Interviewer: The site has a phenylalanine lying on its strands, among many polar side chains. What are we working with?

Designer: The target is a DUF6265 family protein from Flavobacterium, possibly just one domain, and the binder is a 66-residue, three-helix miniprotein. Every structure and outcome here is predicted, with no binding measurements involved.

Interviewer: The target sequence is: MISRISLLSIIVACVSCQKNSKSDKELIRSSEWLLGNWEQKTTEGLLVENWTKVNDSTLNATSLFIREKDTIHKETIVLQQTGENLTYKTTIKGQNNDQPILFLSKESLENQLIFENLNNDYPQKISYSKPKENQLLTELSGVQSGKQNTEKYILAKKN

The starting binder is: QELSPASSFYQFLLRFLPKEERQEFENEMQREYEERRNNGEDPEEIAEAMVEFFFRWMEARQQRRQ

The two are predicted to dock like this:
Amino acid sequence: MISRISLLSIIVACVSCQKNSKSDKELIRSSEWLLGNWEQKTTEGLLVENWTKVNDSTLNATSLFIREKDTIHKETIVLQQTGENLTYKTTIKGQNNDQPILFLSKESLENQLIFENLNNDYPQKISYSKPKENQLLTELSGVQSGKQNTEKYILAKKN
Amino acid sequence: QELSPASSFYQFLLRFLPKEERQEFENEMQREYEERRNNGEDPEEIAEAMVEFFFRWMEARQQRRQ
Repeated sequence: MISRISLLSIIVACVSCQKNSKSDKELIRSSEWLLGNWEQKTTEGLLVENWTKVNDSTLNATSLFIREKDTIHKETIVLQQTGENLTYKTTIKGQNNDQPILFLSKESLENQLIFENLNNDYPQKISYSKPKENQLLTELSGVQSGKQNTEKYILAKKN
Repeated sequence: QELSPASSFYQFLLRFLPKEERQEFENEMQREYEERRNNGEDPEEIAEAMVEFFFRWMEARQQRRQ
């Protein structure tokens, strides 16, 4: 009698744990529209952003600015879901002691991702959206040198 | 894509520099701009020179790190 009750208690606990883990990756799965090779030609050079899937909880990207075949700027990005949180980490060699700057998701909408760090110098807000199937809109915004600034880039999917 | 030293392209370029270096860069860029303007250079030529000034600054930074 007593051992049967103990077994039922163990089974109920295990079932509850499994239910919660099934939804843990929804934020990263809803972000997979970022995947691909994206670029924007400008008069001063080529902006390139390439998104790849690392695993079920992590996407990686590189953002490059290329001028006359030289990589002038490189930024590495890790988008990761931990529990119910989606984090955006960006790293630039030679800046912030080579340490990433962390941005937290504010709202994970099906067509839009918004990340914020109010303690960062600039940007304090990074957003991604997909206005068309083959376009990726990135927006950076915040206070820079005492002034509100917004940057917008529309990258085309590379075929 | 609009190219202007006081606009979105300037802000784009500033992100390429470490935060602690940006004030020195802005001061030197402002000095170069004022000198060229005072010399009566054409505004389009000044804009091209300011972009060139930035990339030369980046080049000098990379050589210092080597």

How do they meet?

Designer: That phenylalanine, target Phe65, touches binder Phe12 and Phe16 from helix 1 and Phe55 from helix 3. Nearby, binder Arg15 forms a salt bridge with target Glu75.

Interviewer: Taking the start as the current lead, does the first trial, Q1Y with F55Y, bind more strongly?

Designer: No, it is predicted weaker. Binder Gln1 has no lasting contact, while Phe55 rests against target Phe65, Arg67 and Ile72. An added hydroxyl may fit poorly there, but the variant's placement is uncertain.

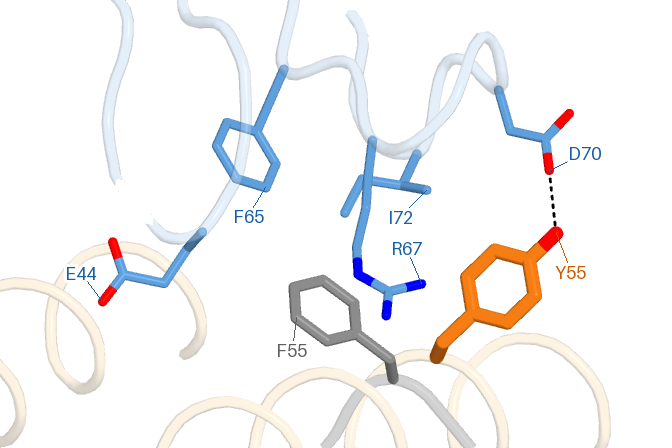
F55Y near target Phe65, Arg67 and Ile72, with the old side chain gray, the new orange and target residues blue. The close-ups each come from a single predicted structure, whose polar contacts are dashed; a bond that most other predictions lack is treated as absent in the text.

Interviewer: Are F9K, F16L and F55D favourable or unfavourable?

Designer: Strongly unfavourable in the prediction, with no reliable docking. Three binder rings disappear, including two against target Phe65. Putting charges in place of hydrophobic packing probably contributes.

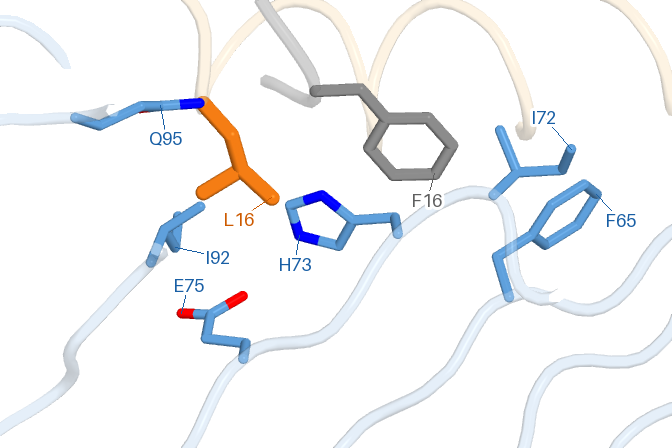
F16L, laid onto the earlier pose, near target Phe65 and His73.

Interviewer: What happens with F12Y, F16I and E48H?

Designer: Predicted binding increases, making this the current lead. Binder Tyr12 keeps target Leu47, Phe65 and Tyr153. Ile16 gives up Phe65 but retains target His73 and a backbone hydrogen bond to Gln95, while binder His48 makes no stable contact. The gain may come from binder Ser8, now hydrogen-bonded to target Lys152 and Tyr153.

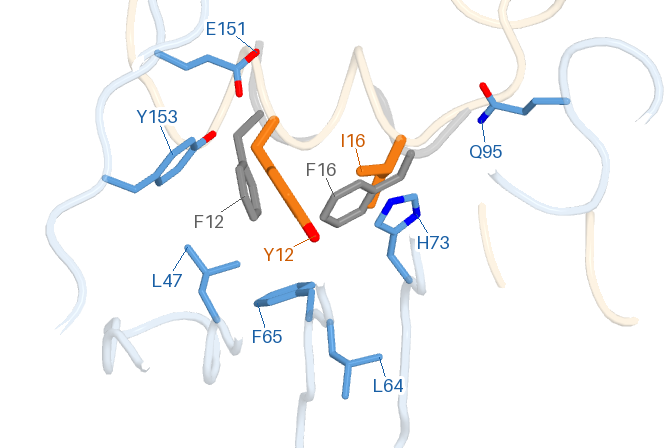
F12Y and F16I near target Leu47, Phe65, His73 and Tyr153.

Interviewer: Suppose I16Q, P18A and M58W are introduced?

Designer: Binding would probably weaken. Binder Gln16 keeps the same partners, Ala18 grazes target Gln95 as proline does, and Trp58 reaches target His73. Binder Lys19 leaves target Asp121, but the contacts offer no clear explanation.

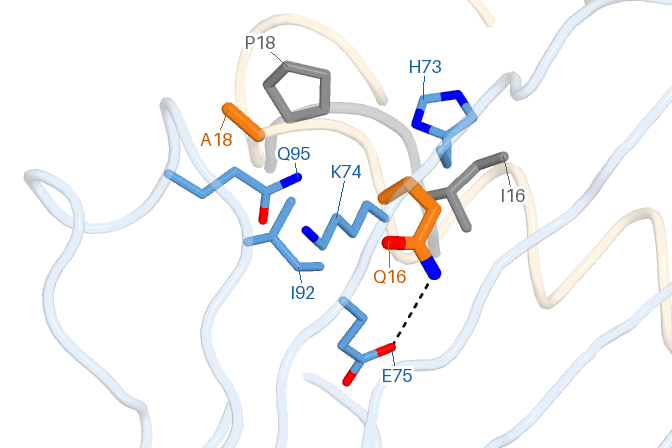
I16Q and P18A near target His73 and Gln95.

Interviewer: Is the Q11T, R15A, L17F variant a downgrade?

Designer: Yes, a predicted downgrade. Binder Ala15 cannot keep arginine's salt bridges to target Glu75 and Glu151, a likely cost. Thr11 trades its hydrogen bond to target Asn149 for one to Glu151, Phe17 loses target Gln95, and the binder shifts.

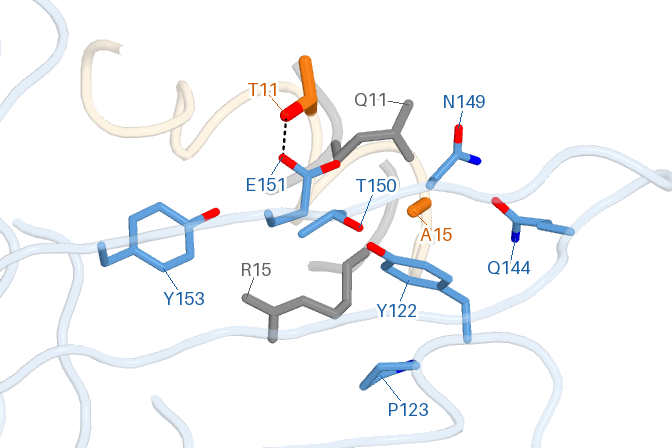
R15A and Q11T near target Tyr122, Asn149 and Glu151.

Interviewer: Do S4T, Q11L and V51M make a stronger binder?

Designer: Yes, stronger as modelled, and all three carry forward. Binder Val51 touches only target Glu44, whereas the longer, flexible methionine also reaches Phe65 and Arg67. Binder Leu11 sheds a hydrogen bond but still lies against target Asn149 and Glu151, and Thr4 has no steady partner. The extra packing plausibly helps.

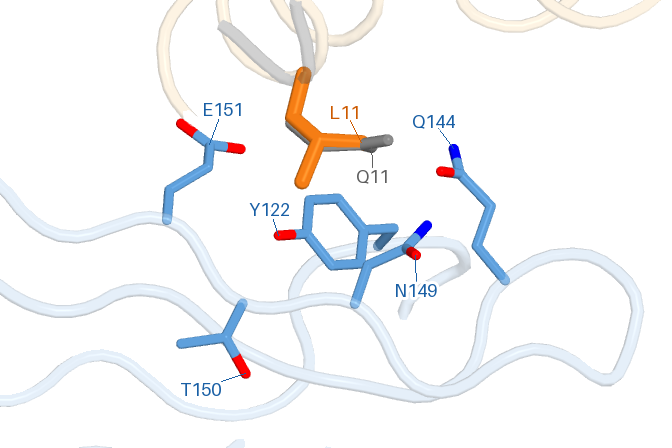
Q11L beside target Asn149 and Glu151.

Interviewer: Are L11K and L14N favourable?

Designer: They are predicted to be very unfavourable, leaving no dependable pose. Binder Leu11 packs beside target Glu151, and Leu14 only brushes target Gln144. Lysine might seem to suit a glutamate, but losing two leucines may cost packing or helix stability.

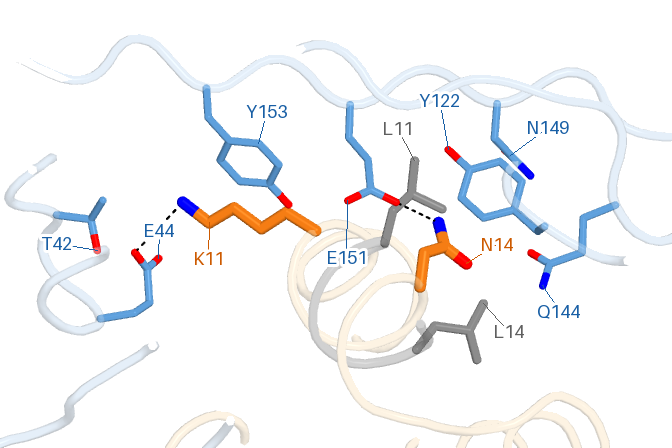
L11K and L14N near target Gln144, Asn149 and Glu151.

Interviewer: What do L11H, M51Q and F55M do?

Designer: Computed binding drops sharply. Binder His11 keeps leucine's partners. Gln51 hydrogen-bonds to target Thr43 and Glu44 but abandons Phe65 and Arg67, binder Met55 loses target Ile72, and the binder moves. Polar bonds seem a poor exchange for hydrophobic cover here.

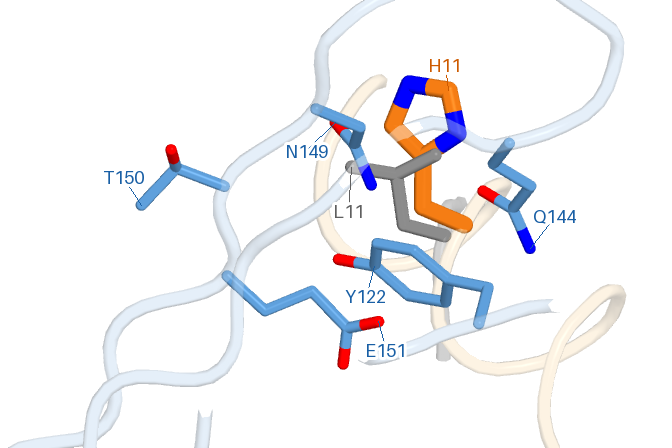
L11H beside target Asn149 and Glu151.

Interviewer: Suppose helix 2 takes R22S and Q23L?

Designer: Binding would likely weaken. Binder Arg22 pairs with target Asp121, and binder Gln23 hydrogen-bonds to target Ser145. Short serine and nonpolar leucine keep neither link, which may explain the decline.

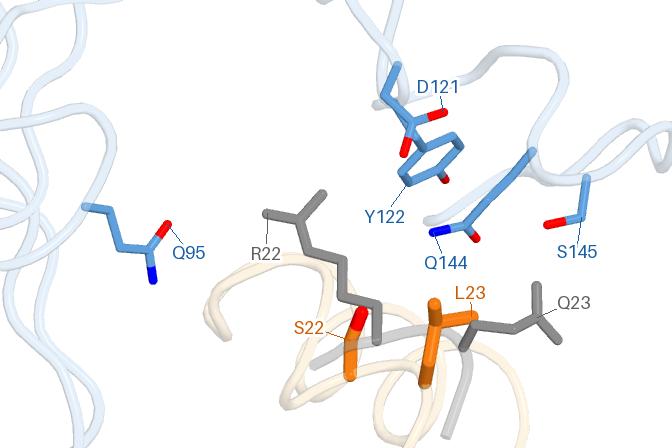
R22S and Q23L near target Asp121 and Ser145.

Interviewer: Should I16N, L17Y and M51A count as a downgrade?

Designer: Yes, a large predicted one, without a trustworthy pose. Binder Leu17 hardly reaches target Gln95, so I suspect the other substitutions: asparagine replaces a hydrophobic contact with target His73, and alanine lacks methionine's reach toward target Phe65.

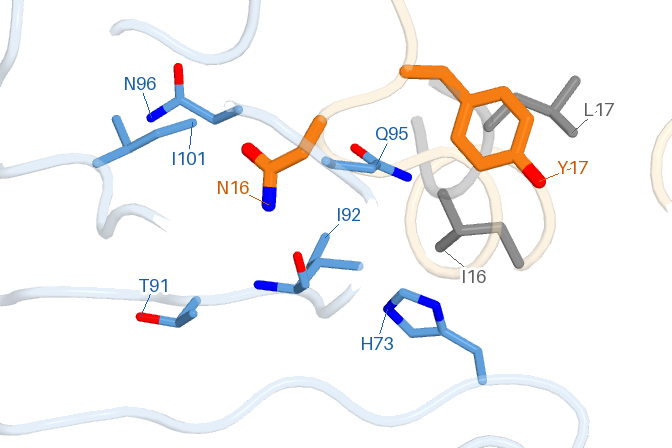
I16N and L17Y, laid onto the earlier pose, near target His73 and Gln95.

Interviewer: Is R22I with M51Y stronger than the current lead?

Designer: No, it is predicted much weaker. Binder Ile22 loses the salt bridge to target Asp121, and Tyr51 touches target Glu44 but no longer Phe65 or Arg67. A rigid ring apparently cannot follow methionine's path.

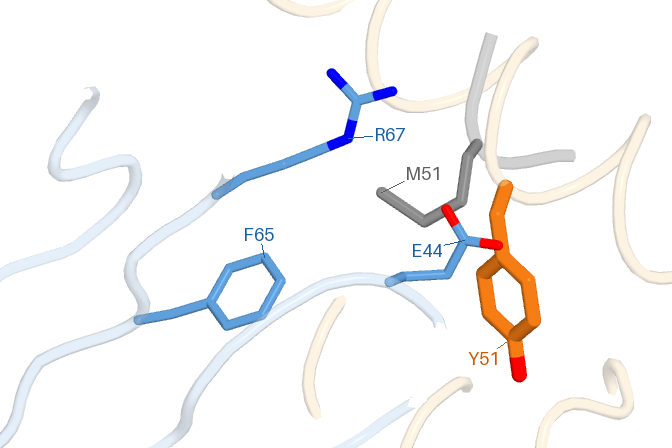
M51Y near target Glu44, Phe65 and Arg67.

Interviewer: Are S8M, R15M and I16Y favourable?

Designer: The prediction is highly unfavourable, and the docking is uncertain. Methionines cannot supply binder Ser8's hydroxyl near target Lys152, or Arg15's charge between target Glu75 and Glu151. Binder Tyr16 may also crowd target His73.

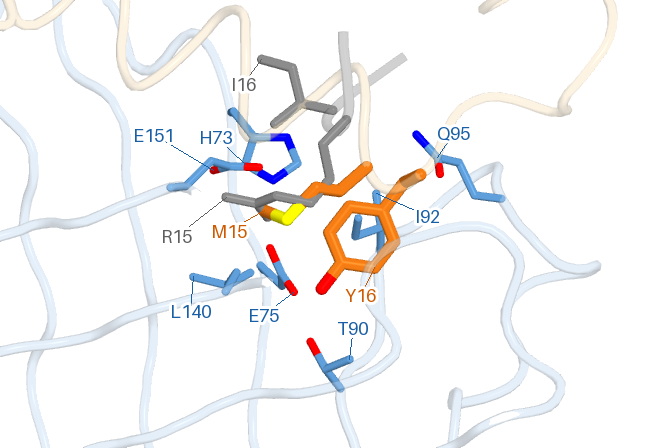
R15M and I16Y, laid onto the earlier pose, near target His73, Glu75 and Glu151.

Interviewer: What happens with L3I and R15P?

Designer: Predicted binding falls steeply, and no convincing pose emerges. Binder Leu3 has no regular partner, so suspicion falls on proline, which removes both of Arg15's salt bridges and tends to break helices.

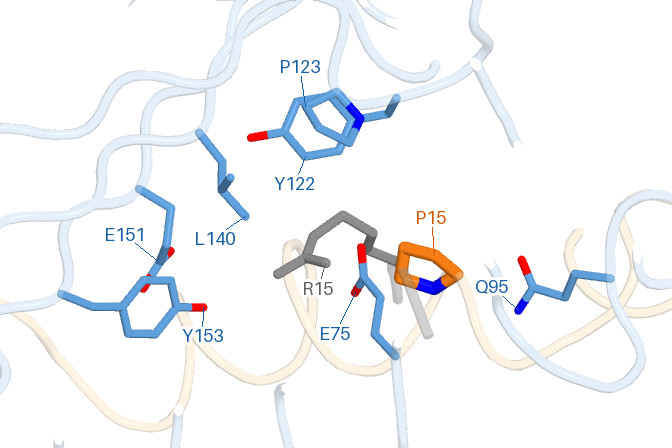
R15P near target Glu75, Tyr122 and Glu151.

Interviewer: Suppose F54Y and F55L go in?

Designer: Binding would likely improve, and this becomes the current lead. The local contacts don't explain it: binder Tyr54 skims target Ile72 as before, while Leu55 loses Ile72 and only grazes Arg67. Elsewhere, binder His48 gains a hydrogen bond to target Glu44, and binder Leu17 regains one to target Gln95.

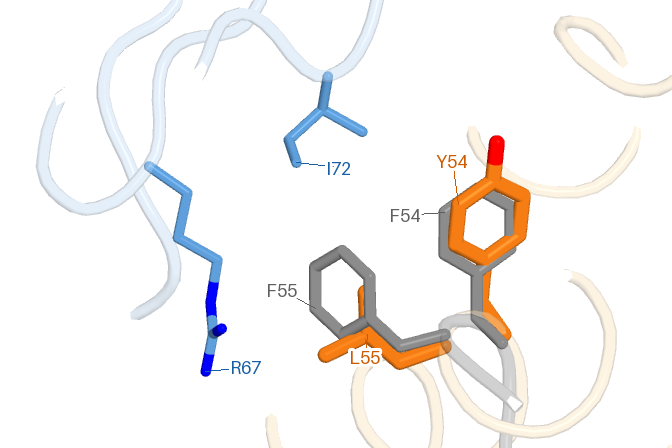
F55L and F54Y near target Arg67 and Ile72.

Interviewer: Are I16L, D42S and L55F a downgrade?

Designer: Yes, a severe one as computed. Yet binder Leu16 keeps isoleucine's partners, position 42 stays off the interface, and Phe55 recovers its packing on target Arg67 and Ile72. The contacts leave this unexplained.

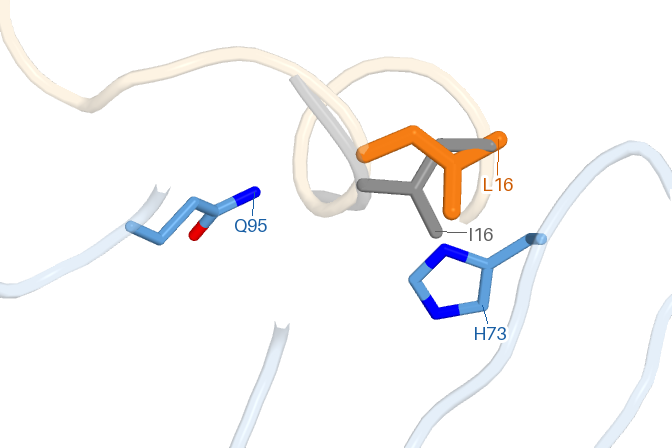
I16L beside target His73 and Gln95.

Interviewer: Does Y12F with E44I bind more strongly?

Designer: No, more weakly in the prediction. Binder Phe12 keeps target Phe65 but trades Leu47 and Tyr153 for His73, so the hydroxyl may help position the ring. Binder Ile44 also touches target Thr43 more lightly than the glutamate does, so either substitution could matter.

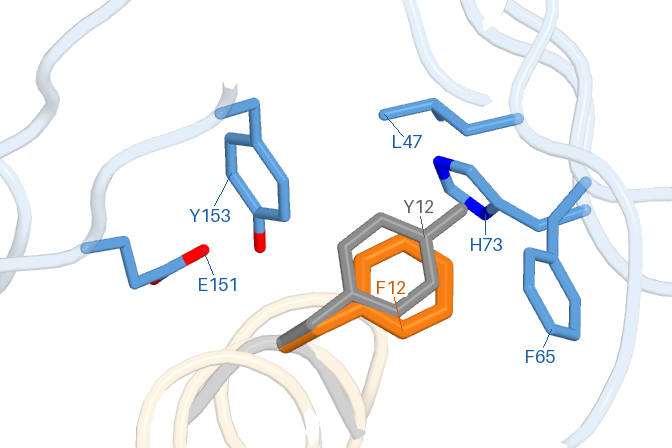
Y12F among target Leu47, Phe65, His73 and Tyr153.

Interviewer: Are Y12M, K19Y and H48N favourable or unfavourable?

Designer: Very unfavourable as modelled, with no secure placement. They replace the binder's ring against target Phe65, its lysine against target Asp121 and its histidine bonded to target Glu44. Any of these could contribute.

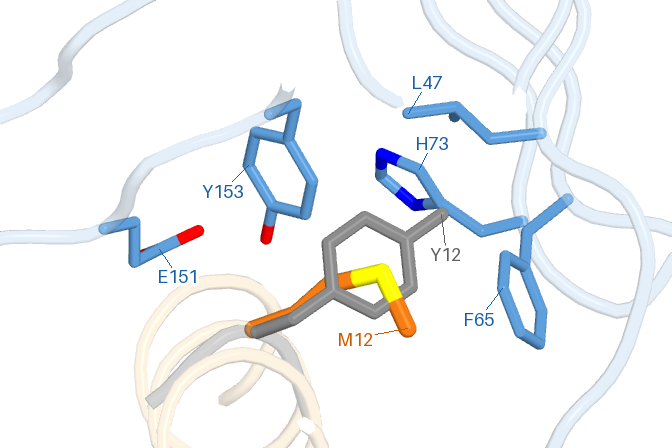
Y12M near target Leu47, Phe65 and Tyr153.

Interviewer: What happens with E2N and L17A?

Designer: Predicted binding rises, and both are kept. Binder Ala17 preserves the bond to target Gln95, which uses the backbone and needs no large side chain. Where binder Glu2 has no fixed partner, Asn2 makes a backbone hydrogen bond to target Gln40. Binder Leu3 and Thr4 also gain contacts along target Gln40 to Thr42, suggesting a better-anchored tail.

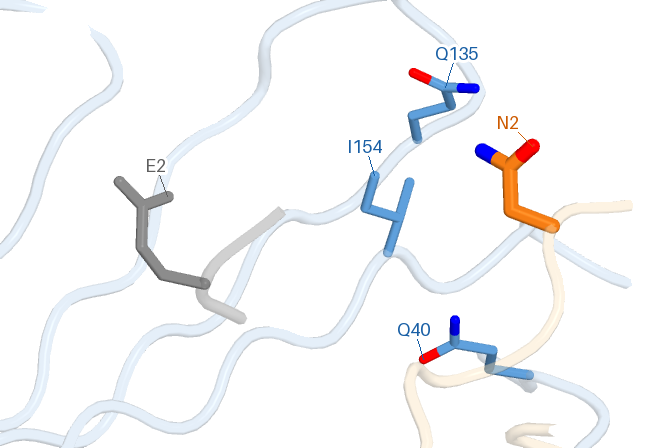
E2N near target Gln40, with the old binder laid onto the new pose.

Interviewer: Which design is best overall?

Designer: That one, predicted to bind far better than the start, with a confidently modelled interface. Its sequence is: QNLTPASSFYLYLLRIAPKEERQEFENEMQREYEERRNNGEDPEEIAHAMMEFYLRWMEARQQRRQ

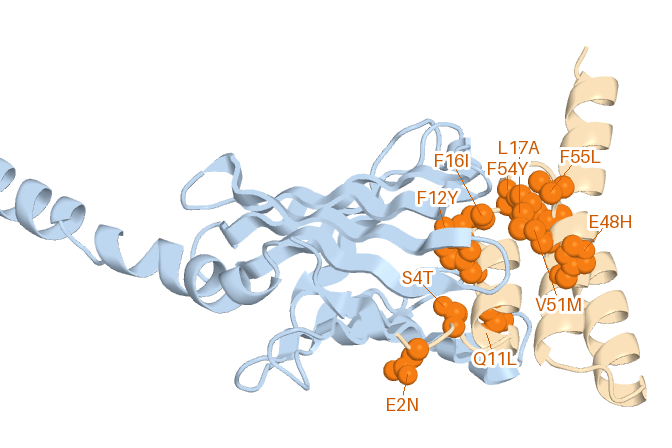
The final complex, target pale blue and binder pale orange, with side chains that differ from the start as orange spheres.

Interviewer: So what does this target want from a binder?

Designer: Substitutions always arrive in groups, so individual roles are inferred. The predictions favour hydrophobic cover around target Phe65, from binder Phe9, Tyr12 and flexible Met51, with branched Ile16 against target His73 and Leu11 against target Asn149 and Glu151. They favour binder Arg15 bridging target Glu75 and Glu151, and small Ser8 bonding to the backbone of target Lys152.

At the edges, they favour a tail hydrogen-bonded to target Gln40 and Lys41, backbone bonds to target Gln95, and binder His48 against target Glu44. Binder positions 17 and 55 can shrink to alanine and leucine.

They disfavour variants that remove binder Arg15, put charged or small polar groups at the hydrophobic positions, swap Met51 for a stub or a rigid ring, or strip the polar side chains from positions 22 and 23.